Researcher: An aspartate on one of the target's helices sits between two arginines of the binder. The target is a histidine phosphatase family protein from Gammaproteobacteria, and the binder is a 93-residue minibinder.

Target: MKHLILIRHAKSSWDNIYLTDFERPLAKRGIKDALLMEKFFINSGFEPDLILCSPANRTQQTYDIIFSNTYISSTIFENGLYHAGNAELINIIKANSKKINTLAIIGHNPSLHNLLIRLTKKDFKNFATSAIACLQIDLEWEKVEEANTELIFFKKPRDFKP

Starting binder: SEARRELRRLAERQKREFRRVVDEFLANGNPTERIEDIFYQLFPQFLQIRVAARRQIYGNASDEELRRAYRETRRAFRELMRKVRRLLREARQ

Folding the sequences together gives this model.
């Protein structure tokens, strides 16, 4: 069984108008939300064999918080994930080695949201910043589109706030 | 290259050191609102240090650029941790 973990970056800051989109850091609220999700993720017991992370500042900073206490065998900062379209995201997933059993992707909407809907065949209203979805896939990565997919969890920061 | 490996080792040591402080005062403790505010003010500086170092490690930097990045990463983190320790001492009083 394969596990696919989808993570949307935490809330970014718009405060510095001189930064490009690529350079924008997390907002203070985004840092707080990512720390909540790190606590949840550690308790989930999943340890990715590979993390593919968009190279944008906000996705890298999300990675640095959520995986600060998780053992990670390998991380790749994948340029193709920055503004990936739906097809590009699927192709990046399909290209993974059979040796990878738990794959995490830190990326952007709308493609993450669209992927979750496509693989689960369920209509989700949104994919919030900092949210984490874990999917169980019963085929190899090359066949991800044909696989039977089970949603193991889909949690967002609001789920852990009073 | 050796310069790239040294920068990677430094970044890993800094991650572990900062995490111990976070765990002691924010995640495992019972922080006051004041202590939380201090960490959320300083956390962006830590994250910026991380991403800046990573861009050198995964980029096309020369050995001289990597050695310069090492010195700057070490200096920036030392300054951050000095500030963290001072503010936490003051907050406990």
């Amino acid at each position: 069984m394969k596990h696919l973990i989808l993570i949307r970056h935490a809330k970014s800051s718009w405060d510095n108008i001189y930064l490009t989109d690529f350079e924008r850091p997390l907002a203070k609220r985004g840092i707080k939300d990512a720390l909540l999700m790190e606590k949840f993720f550690i308790n989930s017991g999943f340890e990715p064999d590979l993390i593919l992370c968009s190279p944008a500042n906000r996705t890298q900073q999300t990675y640095d918080i959520i995986f600060s206490n998780t053992y990670i065998s390998s991380t790749i900062f994948e340029n193709g994930l920055y503004h990936a379209g739906n097809a590009e995201l699927i192709n990046i997933i399909k290209a993974n080695s059979k040796k990878i059993n738990t794959l995490a992707i830190i990326g952007h909407n709308p493609s993450l949201h669209n992927l979750l809907i496509r693989l689960t065949k369920k209509d989700f209203k949104n994919f919030a910043t900092s949210a984490i979805a874990c999917l169980q896939i019963d085929l190899e990565w090359e066949k991800v589109e044909e696989a039977n997919t089970e949603l193991i969890f889909f949690k967002k920061p609001r789920d852990f706030k009073p | 290259s050796e310069a790239r490996r040294e920068l990677r080792r430094l970044a890993e040591r800094q991650k572990r050191e900062f995490r111990r402080v976070v765990d002691e005062f924010l995640a495992n403790g019972n922080p006051t609102e004041r202590i939380e505010d201090i960490f959320y003010q300083l956390f962006p500086q830590f994250l910026q240090i991380r991403v800046a170092a990573r861009r050198q490690i995964y980029g096309n930097a020369s050995d001289e650029e990597l050695r310069r990045a090492y010195r700057e990463t070490r200096r920036a983190f030392r300054e951050l941790m000095r500030k963290v320790r001072r503010l936490l001492r003051e907050a406990r009083q």

Modeller: That is target D64, paired with R50 and R54 on the binder's second helix. From the same helix, Y40, F43, P44 and L47 cover a hydrophobic patch formed by target I31, L35 and I65. All structures and binding outcomes here are computed predictions, not measurements. Each step is compared with the reference, the best design so far.

Researcher: What does D23Y do, in the binder's first helix?

Modeller: Predicted binding is about the same, so the start remains the reference. The aspartate only grazes target N69, while tyrosine rests against target L35 and S68. The added contact brings no evident benefit.

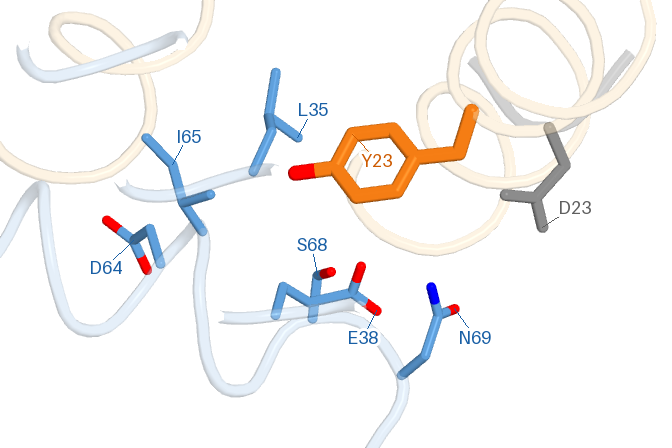
D23Y near target L35, S68 and N69, with the old side chain gray, the new one orange and target residues blue. The close-ups each come from a single predicted structure, whose polar contacts are dashed; the text follows the consensus of the predictions, so the two can differ.

Researcher: And F43L/R55H, in the second helix?

Modeller: The modelled interaction gets weaker, and the pair is dropped. Binder F43 spans target I31, L35 and I65, whereas leucine reaches only I31. Histidine loses R55's faint touch on target F22 and N57, though binder K15 gains contact with target S68. Thinner coverage of the patch is a plausible cause, but either mutation could contribute.

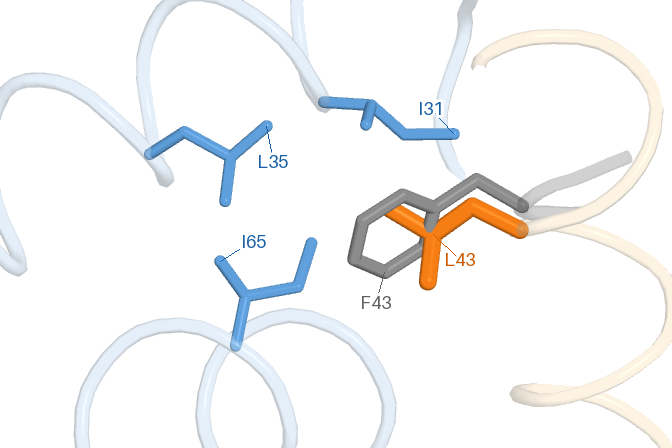
F43L beside target I31, L35 and I65.

Researcher: What about P44V/L47Y, on that same helix?

Modeller: This variant is less likely to bind, by the model, so the reference stands. Binder position 44 trades target I31 for P25. Tyrosine at 47 keeps target Q61 and I65 but exchanges I31 for D64. Binder E36 gains salt bridges to target K28 and K32, while binder Y40 and R54 lose target L35 and Y63, respectively. Together the mutations seem to shift the helix on the patch.

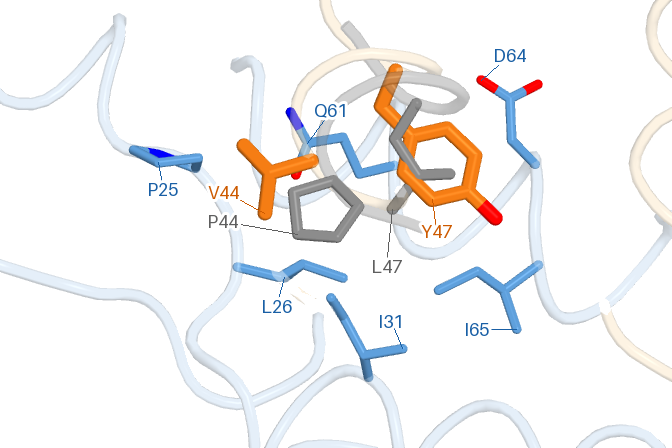
P44V/L47Y with target P25, I31, Q61, D64 and I65.

Researcher: How does T32S fare, in a binder loop?

Modeller: Predicted binding is stronger, and this becomes the reference. Neither threonine nor serine has a lasting contact with the target, but nearby binder E36 gains a salt bridge to target K32. Removing the methyl group may let the start of the second helix settle differently.

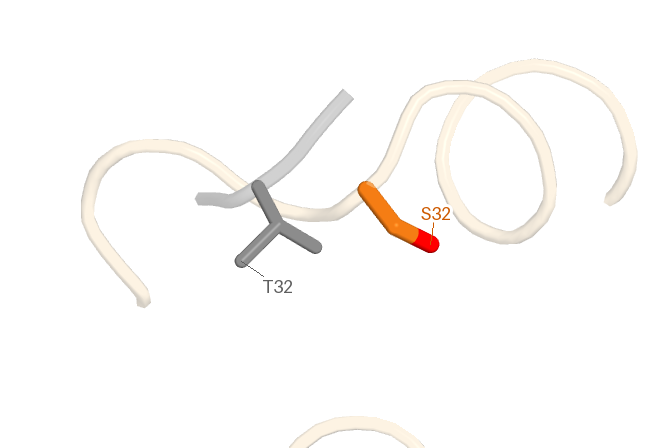
T32S, with the old binder laid onto the new pose and no target residue close enough to draw.

Researcher: What happens with V51K/R54K, in the second helix?

Modeller: The modelled interaction gets much weaker, and neither is kept. Binder V51 lies against target Q60, while its replacement meets target N57 instead. Lysine at 54 retains arginine's hydrogen bond to target Q60, salt bridge to D64 and contact with F77, but loses Y63. Binder L47 also leaves target I31. Preserving the charge pair evidently does not suffice when the surrounding packing changes.

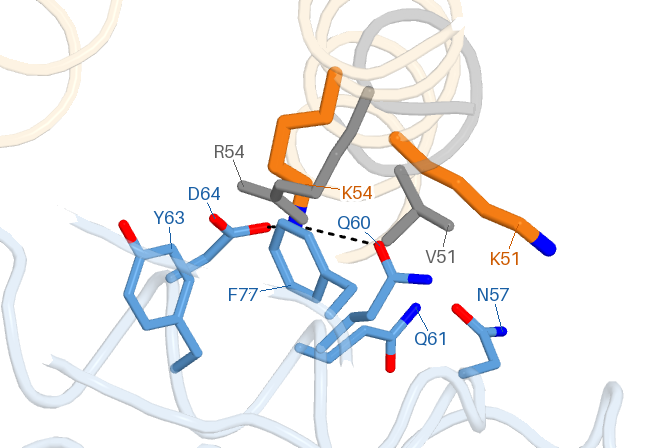
V51K/R54K among target N57, Q60, Y63, D64 and F77.

Researcher: And R55L alone?

Modeller: It is expected to reduce affinity, so arginine stays. Binder R55 skims target F22 and N57, and leucine merely brushes target Q60. The bridge from binder E36 to target K32 also disappears. Such slight local contacts do not explain the result well.

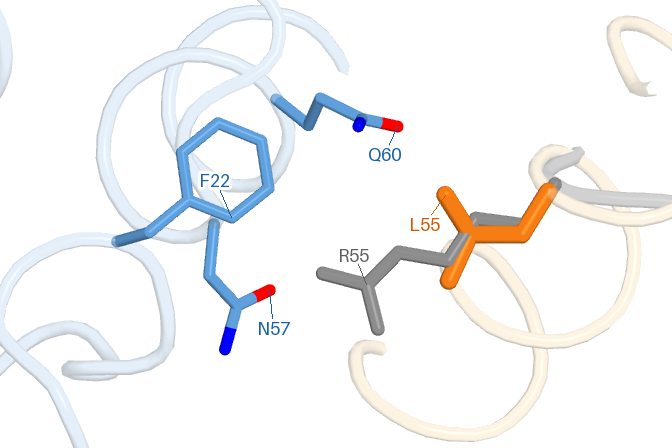
R55L near target F22, N57 and Q60.

Researcher: What does R19D/R54Y do, with a mutation in each of the first two helices?

Modeller: By the model, it is far less likely to bind, and it is set aside. In the reference, binder R19 forms a salt bridge with target E38, hydrogen bonds to S68 and touches N69. The variant cannot be placed reliably, so its contacts are unknown. An aspartate near target E38 could be repelled, and tyrosine cannot supply R54's positive charge to target D64.

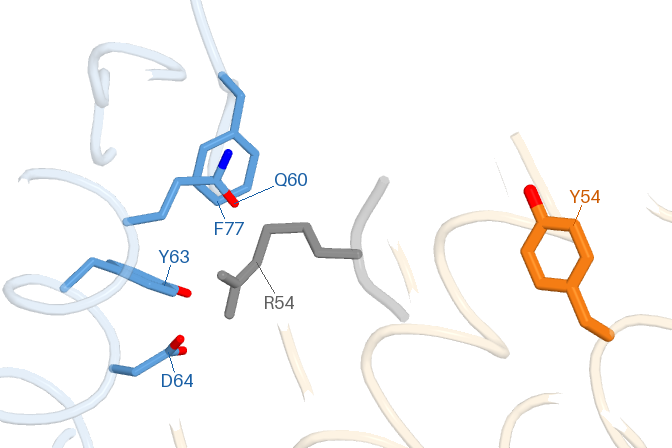
R54Y laid onto the earlier design's pose, beside target Q60, Y63, D64 and F77.

Researcher: How about F43E/R54K?

Modeller: Predicted binding is far weaker, leaving the reference unchanged. Again the arrangement of the complex is too uncertain to read. Glutamate would put a charge where binder F43 covers the hydrophobic patch, which is usually costly, but its effect cannot be separated from that of R54K.

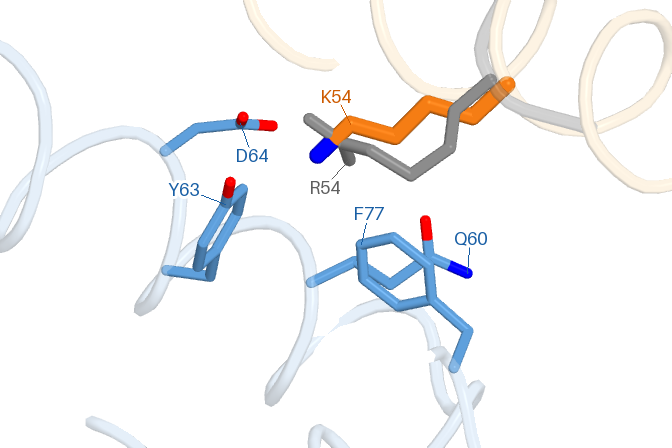
R54K superimposed on the earlier design's pose, with target Q60, Y63, D64 and F77.

Researcher: And E36P/F43I, both in the second helix?

Modeller: The pair is expected to reduce affinity and is not carried forward. Proline gives up the salt bridge to target K32. Isoleucine, like leucine earlier, keeps target I31 but misses L35 and I65. This suggests that binder position 43 needs reach as well as hydrophobicity, although proline may also disturb the helix.

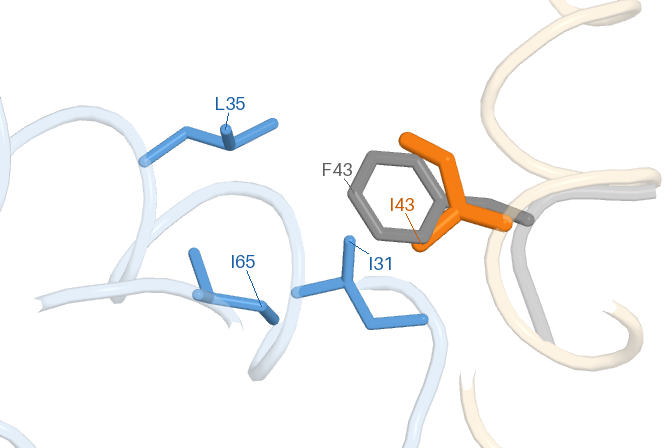
F43I with target I31, L35 and I65.

Researcher: What comes of R19L/R50K?

Modeller: The modelled interaction becomes far weaker, so both arginines stay. Leucine touches target S68 but cannot reproduce R19's hydrogen bond there or its bridge to target E38. Lysine at 50 still lies against target D64, without R50's salt bridge, and binder E36 loses target K32. The lost charge pairing probably matters, though neither mutation is isolated.

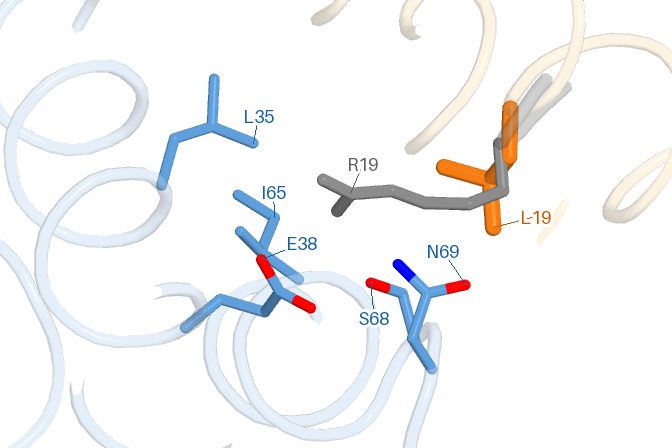
R19L near target E38, S68 and N69.

Researcher: What about V51A by itself?

Modeller: Predicted binding is much weaker, and valine is retained. Alanine no longer holds contact with target Q60, and binder R54 loses target Y63. Valine's branched side chain may both fill the space against the glutamine and help position the neighbouring arginine. Even a polar target residue offers carbon atoms to pack against.

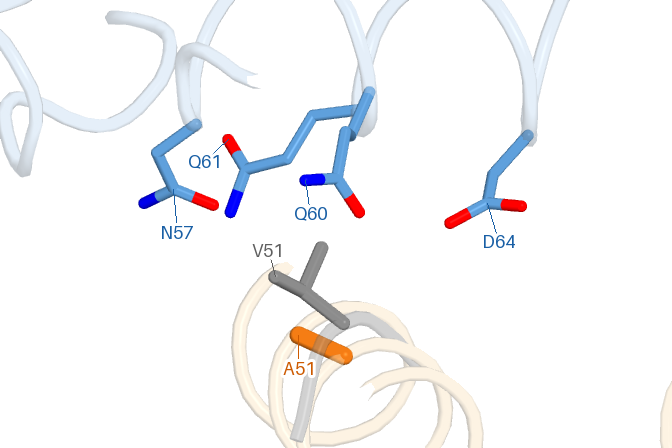
V51A beside target N57, Q60, Q61 and D64.

Researcher: And L47Q, one helical turn away?

Modeller: That makes the design much less likely to bind, by the model, so leucine stays. Binder L47 nestles among target I31, Q61 and I65, while glutamine keeps only Q61. Binder F43 also loses target L35, although binder R19 gains packing against target S68. A polar amide appears poorly suited to the space between the isoleucines.

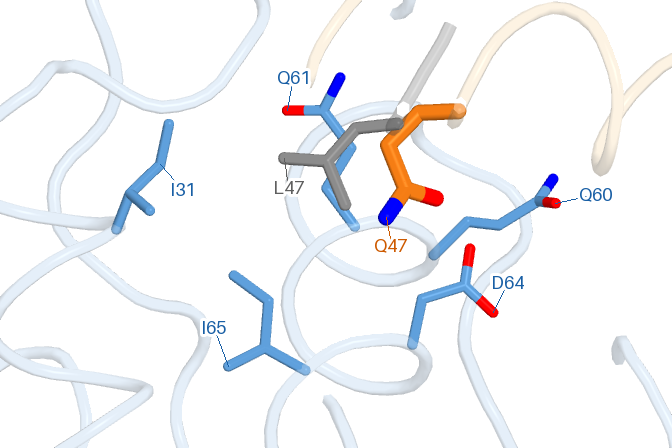
L47Q among target I31, Q61 and I65.

Researcher: What does E36D/Y58E do, at opposite ends of the second helix?

Modeller: It is expected to enhance affinity, and both mutations join T32S in the reference. Binder E36 pairs with target K32 alone, whereas the shorter aspartate pairs with K28 as well. Glutamate at 58 leans on target F77, as tyrosine does. Better pairing with the lysines is a reasonable explanation, but the credit belongs to the pair.

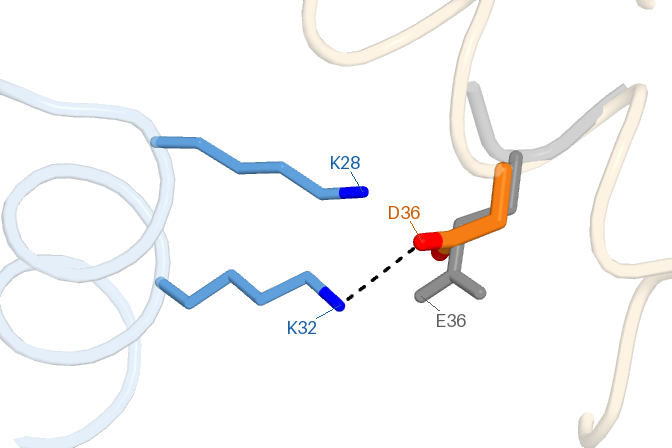
E36D with target K28 and K32.

Researcher: How does G29P/Q41A/P44A/E58L fare?

Modeller: The modelled interaction gets stronger, and all four enter the reference. Binder positions 29, in a loop, and 41, in the second helix, have no persistent target contact before or after. Alanine at 44 only grazes target I31, where proline packs against it. Leucine at 58 keeps target F77, and binder L26 now meets target L35. Removing a helical proline and offering the aromatic ring a nonpolar partner could both help, but this step cannot separate them.

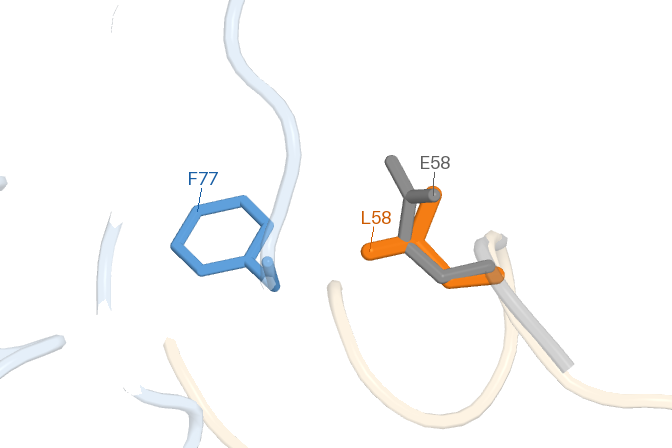
E58L beside target F77.

Researcher: And D36E/R54N/R55Y/L58Y?

Modeller: Predicted binding is weaker, so the reference holds. Glutamate at 36 keeps the bridges to target K28 and K32, and tyrosine at 58 keeps target F77. Tyrosine at 55 loses arginine's glancing contacts. Asparagine at 54 scarcely reaches target Q60, D64 and F77, giving up the hydrogen bond, salt bridge and aromatic packing. That loss is the likeliest cause, though unproven.

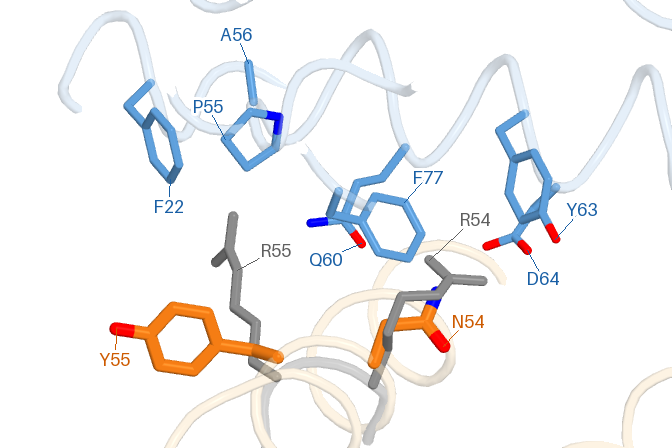
R54N/R55Y near target F22, Q60, Y63, D64 and F77.

Researcher: Which design is best overall?

Modeller: The one carrying G29P/T32S/E36D/Q41A/P44A/Y58L. Its predicted binding is far stronger than the start's, and its interface is modelled with confidence.

Final binder: SEARRELRRLAERQKREFRRVVDEFLANPNPSERIDDIFYALFAQFLQIRVAARRQILGNASDEELRRAYRETRRAFRELMRKVRRLLREARQ

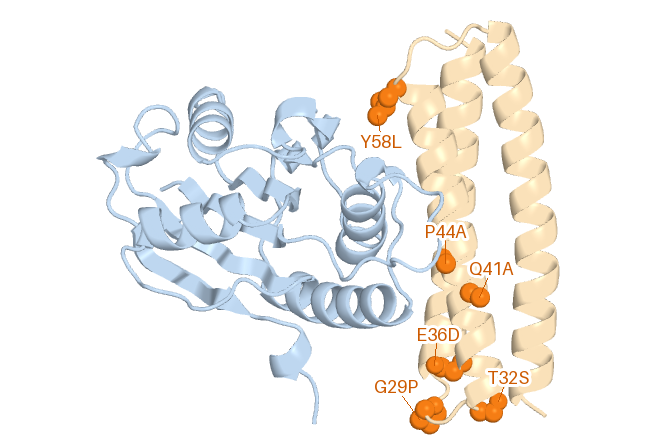
The final complex, with the target pale blue, the binder pale orange and side chains that differ from the start as orange spheres.

Researcher: So what does this target want from a binder?

Modeller: The predictions favor a helix with a hydrophobic face: aromatic Y40 and F43 and nonpolar L47 over the target's I31, L35 and I65 patch, supported by binder L26, with binder V51 against target Q60. Single mutations make the clearest case for L47 and V51.

Around that face, they favor complementary charges: binder R19 for target E38, binder R50 and R54 for target D64, and acidic binder D36 and D37 near the target's K28 and K32. Binder L58 covers target F77, though other side chains reach it too. The evidence for these residues and F43 comes from contacts or combined mutations, so it is less direct. Serine at binder position 32 and arginine at 55 are also preferred, despite little or no contact.

The predictions argue against shrinking binder V51 or making L47 polar and, more tentatively, against a smaller or charged residue at 43 or replacing the salt-bridging arginines, even with lysine.